# A nanobody against a RelE/ParE family toxin

The starting design was a nanobody (VHH) that laid its CDR3 loop across the helices of its target and out to a neighbouring strand. That target was a type II toxin-antitoxin system RelE/ParE family toxin from Haliscomenobacter sp., possibly a single domain of it.

Target sequence: MVNMFKVIFGKKARQDLQEISSYHRKTASPQVAKKVLKGIVDSAKKLQTFPHRKPILPGTEDRSSPVRYTKKWSFKILFSIFEDKKQVEILRIKHDKELPEKTIESVK

Starting design: QVQLVESGGGLAKPGGSLRLSCVATGTIFSKYNAGWYRQAPGKDRELVAEILTNGTINYADSVKGRFTISRDDAKNAVYLQMSDLKSEDTAVYYCNIIRLTIEEVKFDENEYWGQGTRVTVSS

Residues are numbered sequentially along each chain, not by an antibody scheme. All structures and outcomes here were computed, and none was measured in the laboratory.

The nanobody's Leu100, Ile102, Val105 and Phe107 covered a largely nonpolar surface that included target Val7, Phe9, Leu17, Leu37 and Val41. Its Tyr37, Asn96 and Glu111 converged on target Arg25, while CDR2 and the framework met target Ser22, Lys26 and Pro30. Each round made one or more replacements in the reference, the best design up to that point.

## CDR3 across the nonpolar surface

Round 1 made the replacement I102Y, where the isoleucine had rested against target Phe9, Arg14 and Leu17. It was predicted to be tolerated, and the reference stayed as it was. Tyrosine kept the same partners, although binder Glu104 lost touch with target Ile8. The site apparently had room for a ring but no extra use for one.

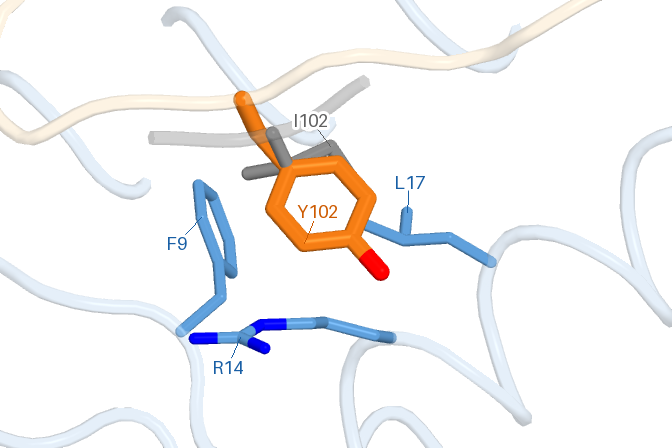
I102Y beside target Phe9, Arg14 and Leu17, with the old side chain in gray, the new one in orange and target residues in blue. These views use one predicted model apiece and draw its polar contacts as dashes; the text follows the consensus of the predictions, so the two can differ.

In round 2, I98K replaced a CDR3 residue that only grazed target Arg25. The result was a predicted loss, and the lysine was dropped. No reliable pose emerged, so contacts could not be read, but a positive charge beside an arginine would plausibly be repelled.

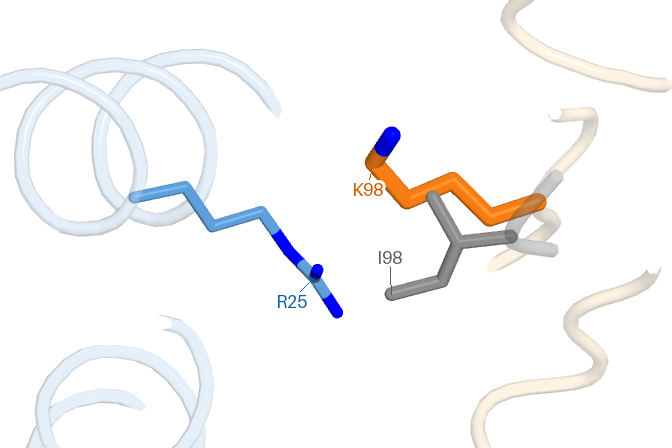
I98K and target Arg25.

Round 3 combined L100F and V105I. Leu100 had lain against target Gln18 and Leu37, while Val105 touched target Val7 and Lys45 and shared a backbone hydrogen bond with Val7. The pair was predicted to be neutral and was not kept. Phe100 additionally reached target Ser21, and binder Asn33 gained a hydrogen bond to Gln18. Ile105 retained its neighbours but not the backbone bond, so gains and losses may have cancelled.

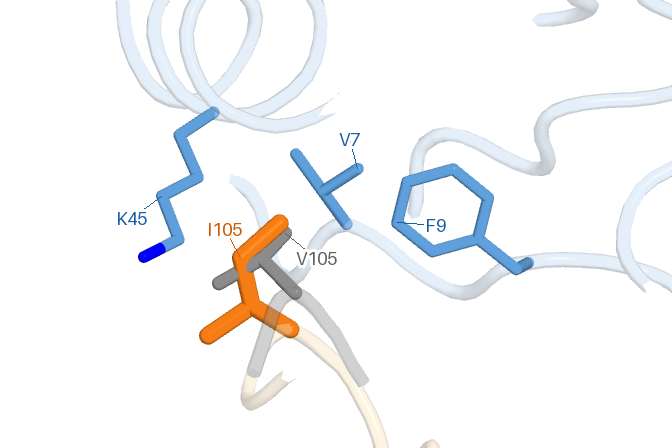
V105I with target Val7, Phe9 and Lys45.

Phe107, which covered target Leu37 and Val41, was the subject of round 4, F107H. This replacement was predicted to be tolerated, leaving the reference unchanged. Histidine held on to Val41 alone, which suggested that a smaller, more polar ring could still provide enough cover.

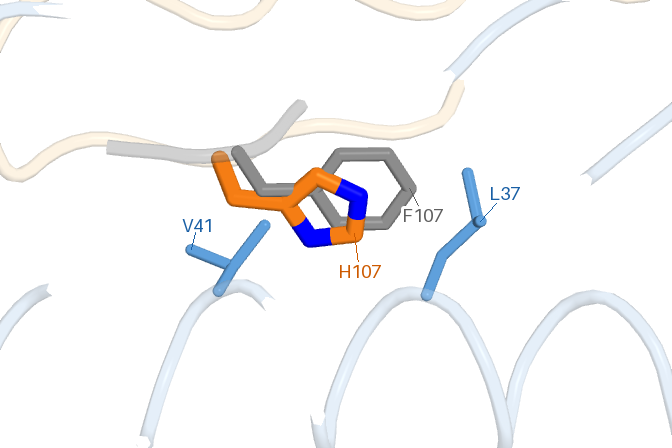
F107H with target Leu37 and Val41.

## Around target Arg25

Round 5, E111D, shortened a CDR3 glutamate that formed a salt bridge with target Arg25. No appreciable change was predicted, and glutamate was retained. The aspartate made no persistent contact with the target, so the bridge seemed dispensable, perhaps because the arginine had other partners.

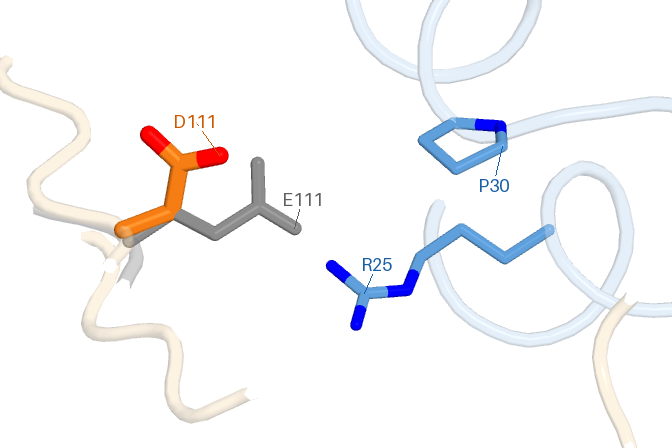
E111D with target Arg25 and Pro30.

One of those partners was binder Asn96, which hydrogen-bonded to Arg25 and was replaced in round 6 by N96I. The isoleucine was predicted to be damaging and was set aside. The complex could not be modelled with confidence. A likely cause was the exchange of a hydrogen-bonding amide for hydrocarbon next to a charged group.

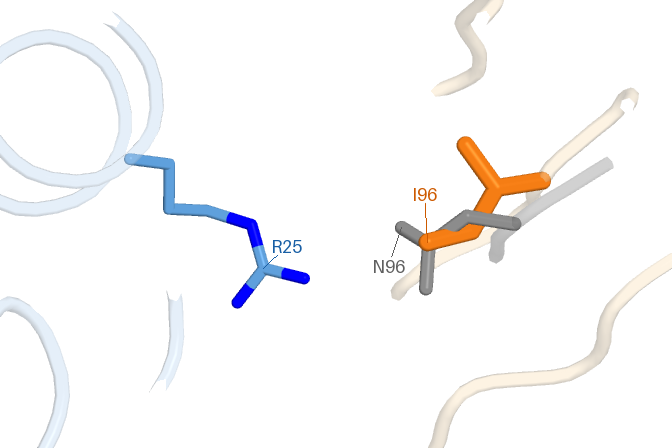
N96I and target Arg25.

Round 7 tried N96L at the same hydrogen-bonding asparagine. It too gave a predicted loss, so Asn96 stayed. The pose was again uncertain. Leucine resembles asparagine in shape more closely than isoleucine does, which pointed to lost polarity as the shared problem.

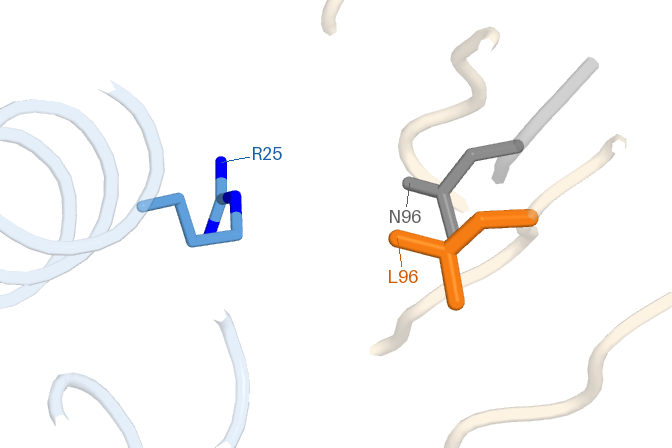
N96L and target Arg25.

Round 8 returned to Ile98 and its glancing contact with target Arg25, this time with I98L. A large gain was predicted, and this design became the reference. Leu98 settled against the arginine, and binder Asn33 formed a hydrogen bond to target Gln18. Arginine offers a hydrocarbon stem and a flat face as well as a charge, and moving the branch one carbon outward probably let leucine fit against them without the repulsion expected of lysine.

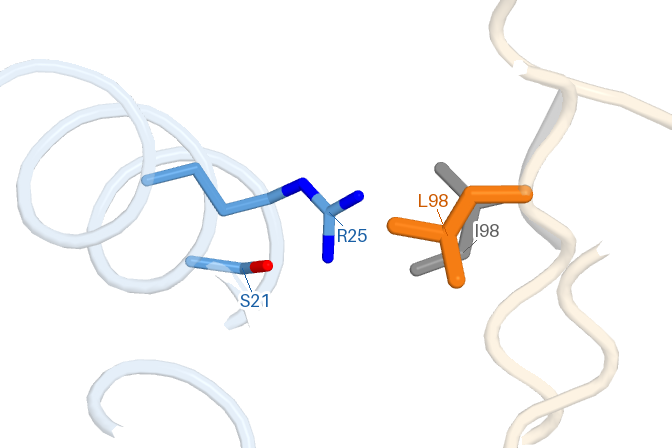
I98L with target Ser21 and Arg25.

## The outer reach of CDR3

In round 9, L100I altered the leucine lying against target Gln18 and Leu37. It was predicted to be advantageous and joined Leu98 in the reference. Isoleucine kept both partners, and the differences appeared elsewhere: binder Ile102 traded its packing against target Arg14 for a backbone hydrogen bond to it, and Phe107 reached target Lys34. Branching close to the backbone may have held the loop in a more suitable shape.

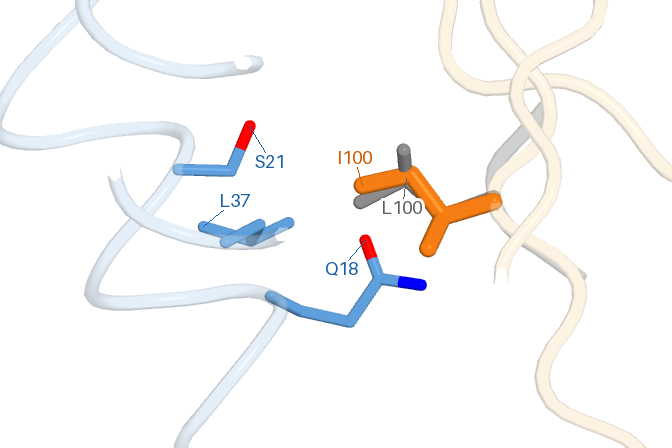
L100I with target Gln18, Ser21 and Leu37.

Round 10 introduced I102M, where isoleucine now touched target Phe9 and Leu17 and made the backbone bond to Arg14. The prediction was a loss, and Ile102 remained. Methionine touched all of these residues and Val41 besides, but the hydrogen bond was gone. Wider contact apparently did not make up for that, or for a more flexible side chain.

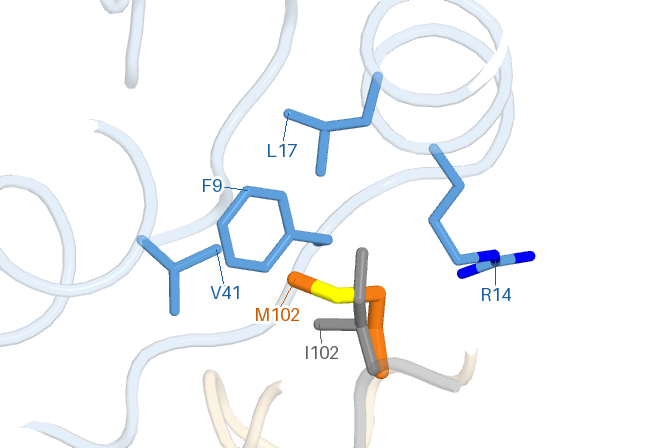
I102M with target Phe9, Arg14, Leu17 and Val41.

With I100Y, round 11 put an aromatic residue in place of the isoleucine against target Gln18 and Leu37. This was predicted to be severely damaging and was discarded. Tyrosine kept those contacts and hydrogen-bonded to target Ser21. However, binder Ile102 lost Leu17 and its backbone bond to Arg14, and Phe107 lost Lys34. Phenylalanine had been tolerated in the round 3 pair, so size alone was an incomplete explanation. The tyrosine may have shifted the loop out of the arrangement that Ile100 supported.

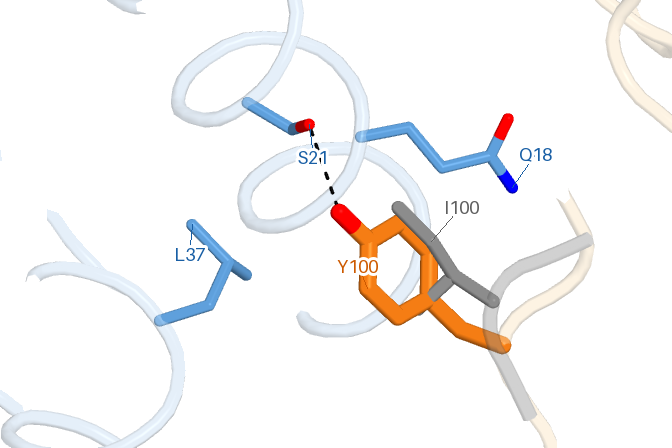
I100Y with target Gln18, Ser21 and Leu37.

Round 12 paired T101I with E104G. Thr101 had no lasting contact with the target, whereas Glu104 lay against target Lys6 and formed a salt bridge with it. Together they yielded a predicted gain, and both entered the reference. Ile101 still made no steady contact, and Gly104 merely brushed target Val7 and Phe9, so the contacts did not explain the result. Glycine might have eased a turn in the loop, but neither replacement was tested alone.

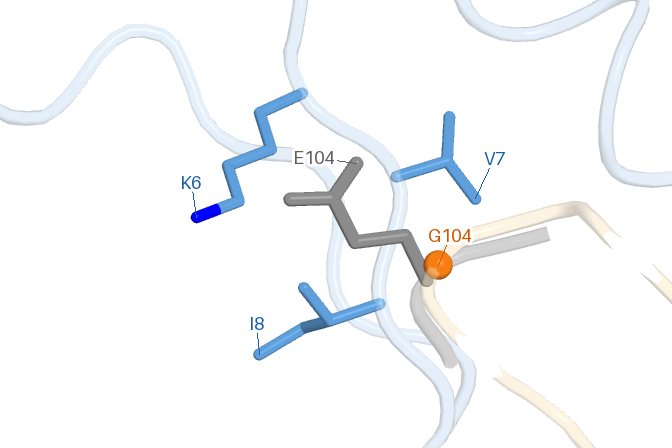
E104G with target Lys6, Val7 and Ile8.

## The flanks of CDR3

Round 13 repeated E111D in the updated reference, where Glu111 still bridged to target Arg25. Once more it was predicted to be neutral and was not adopted. This time aspartate kept the bridge, while binder Asn96 regained a hydrogen bond to Arg25 and Glu109 lost its own salt bridge there. The polar groups around the arginine seemed able to stand in for one another.

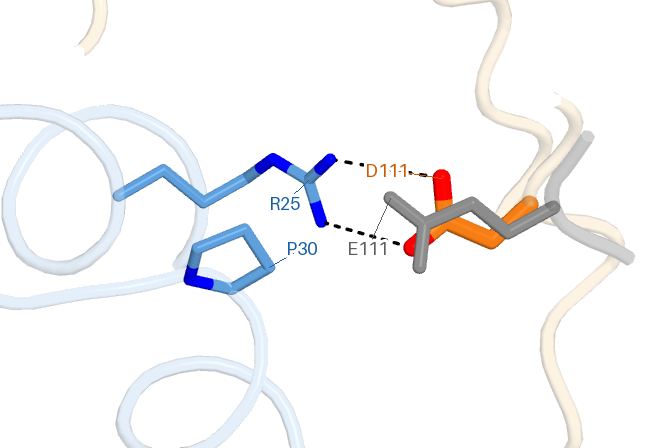
E111D in the updated reference, with target Arg25 and Pro30.

Round 14 made L98F and F107P together. Leu98 had rested on target Arg25, and Phe107 had by now spread over target Lys34, Leu37, Lys38 and Val41. The combination was predicted to be damaging, and neither was carried forward. Phe98 still met Arg25, but Pro107 had no stable contact. Binder Ile102 lost Leu17 and its bond to Arg14, and Val105 lost Val7, although Ile100 picked up Leu17 and Glu111 bridged to Lys34. Proline could have distorted the loop, but its effect could not be separated from that of Phe98.

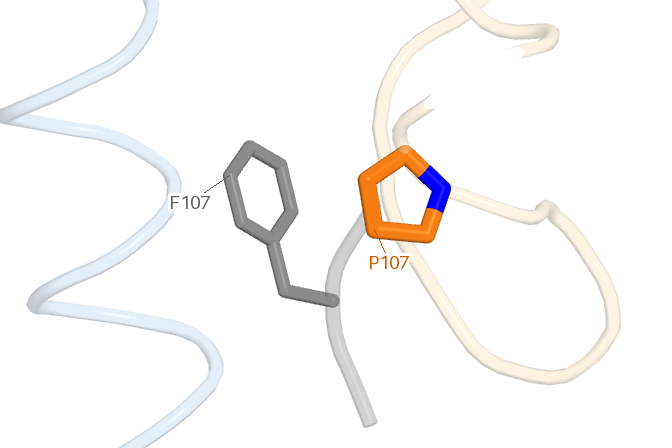
F107P, with the previous binder superimposed on the new pose.

In round 15, L98G removed the side chain that lay against target Arg25. A predicted loss followed, and leucine was kept. Glycine made no lasting contact and binder Glu109 left target Lys34, while Leu52 gained a contact with Gln18. The result supported the idea that position 98 needed to fill the space beside the arginine.

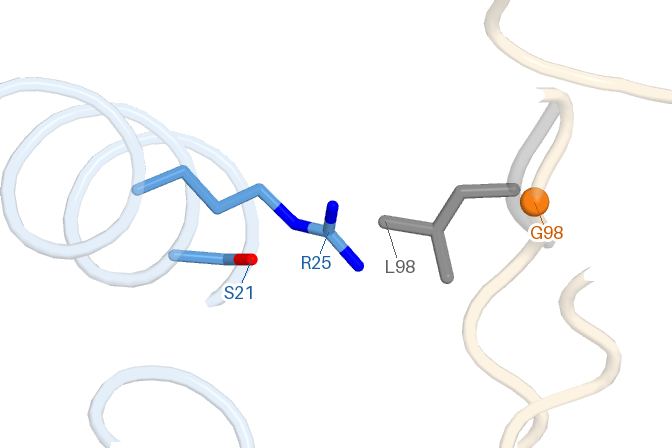
L98G with target Ser21 and Arg25.

## Contacts from all three loops

Round 16 moved to CDR1 with N33V, replacing the asparagine that hydrogen-bonded to target Gln18. Valine was predicted to be tolerated but did not displace the reference. It made nonpolar contact with Gln18, and binder Leu52 met target Gln18 and Glu19. Target Arg25 gained a salt bridge with binder Glu50 while losing its bonds to Tyr37, Glu109 and Glu111. These exchanges apparently balanced out.

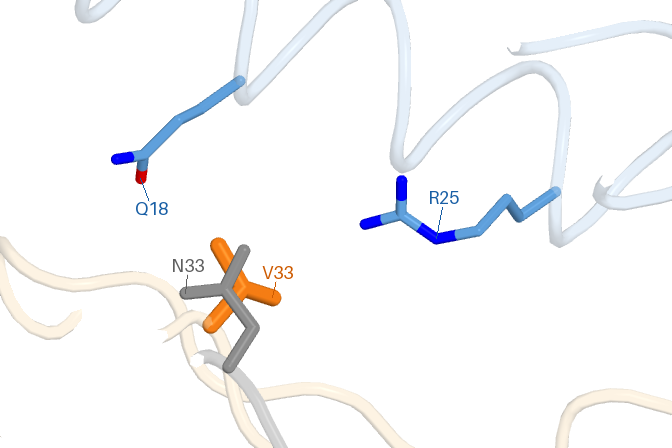
N33V with target Gln18 and Arg25.

Round 17 tested I102D at the CDR3 isoleucine that touched target Phe9 and Leu17 and bonded through its backbone to Arg14. The predicted loss was large, and the reference stood. Aspartate found no steady partner, and the loop rearranged. Binder Val105 left target Val7 and Lys45 for Lys6, Gly104 formed a backbone bond with Phe9, Phe107 reached Leu17, and Asn33 lost its bond to Gln18. The cost of burying a charge against nonpolar residues probably outweighed any attraction to Arg14.

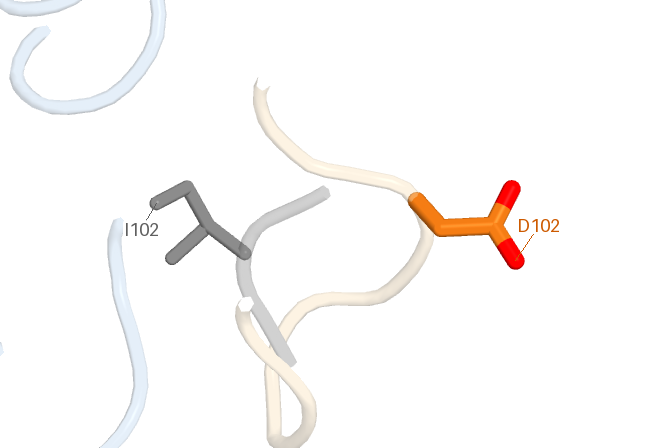
I102D, with the previous binder superimposed on the new pose.

In round 18, N58R lengthened a CDR2 residue that had only skimmed target Ser22. The predicted effect was neutral, so asparagine was retained. Arginine formed a salt bridge with target Glu19, hydrogen-bonded to Ser22 and lay against Lys26. These new contacts brought no evident benefit, perhaps because of the cost of ordering a long side chain near another positive charge.

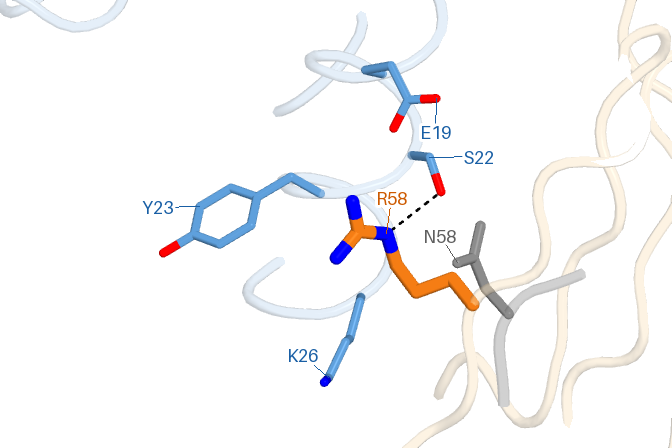
N58R with target Glu19, Ser22, Tyr23 and Lys26.

## The final design

The best design was the reference established in round 12, carrying I98L, L100I, T101I and E104G. Its interface was modelled with confidence, and it represented a large predicted gain over the start.

Final design: QVQLVESGGGLAKPGGSLRLSCVATGTIFSKYNAGWYRQAPGKDRELVAEILTNGTINYADSVKGRFTISRDDAKNAVYLQMSDLKSEDTAVYYCNILRIIIEGVKFDENEYWGQGTRVTVSS

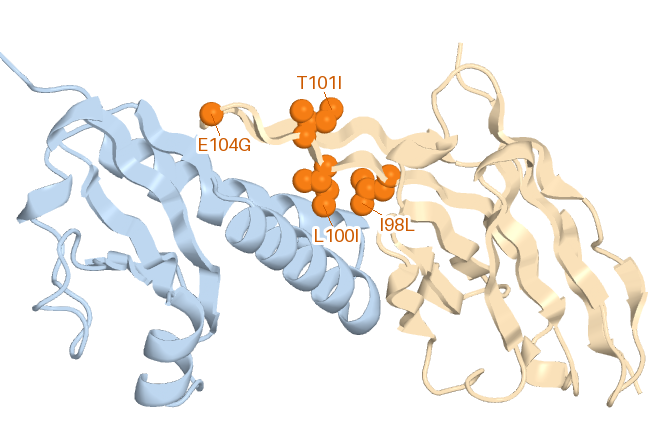
The whole final complex, with the target in pale blue, the binder in pale orange and side chains that differ from the start as orange spheres.

## What the target wants from a binder

The predictions favored closely fitted nonpolar side chains in CDR3: leucine at binder position 98 against target Arg25, isoleucine at 100 against Gln18 and Leu37, and isoleucine at 102 against Phe9 and Leu17. Binder Val105 and Phe107 extended this cover to target Val7 and Val41, although histidine was tolerated at 107 in the starting design. Ile101 and Gly104 were favored as a pair.

Around target Arg25, the predictions favored keeping binder Asn96 polar, with Tyr37 and the acidic residues at 109 and 111 supplying hydrogen bonds and salt bridges. Individual polar contacts from binder positions 33 and 111 appeared replaceable, and adding more from position 58 offered no predicted advantage.

The replacements to avoid, by these predictions, were aliphatic residues at 96, lysine or glycine at 98, tyrosine at 100, methionine and especially aspartate at 102, and Phe98 combined with Pro107. Overall, the predictions favored side chains that preserved the fit of the whole loop over those that simply reached more of the target.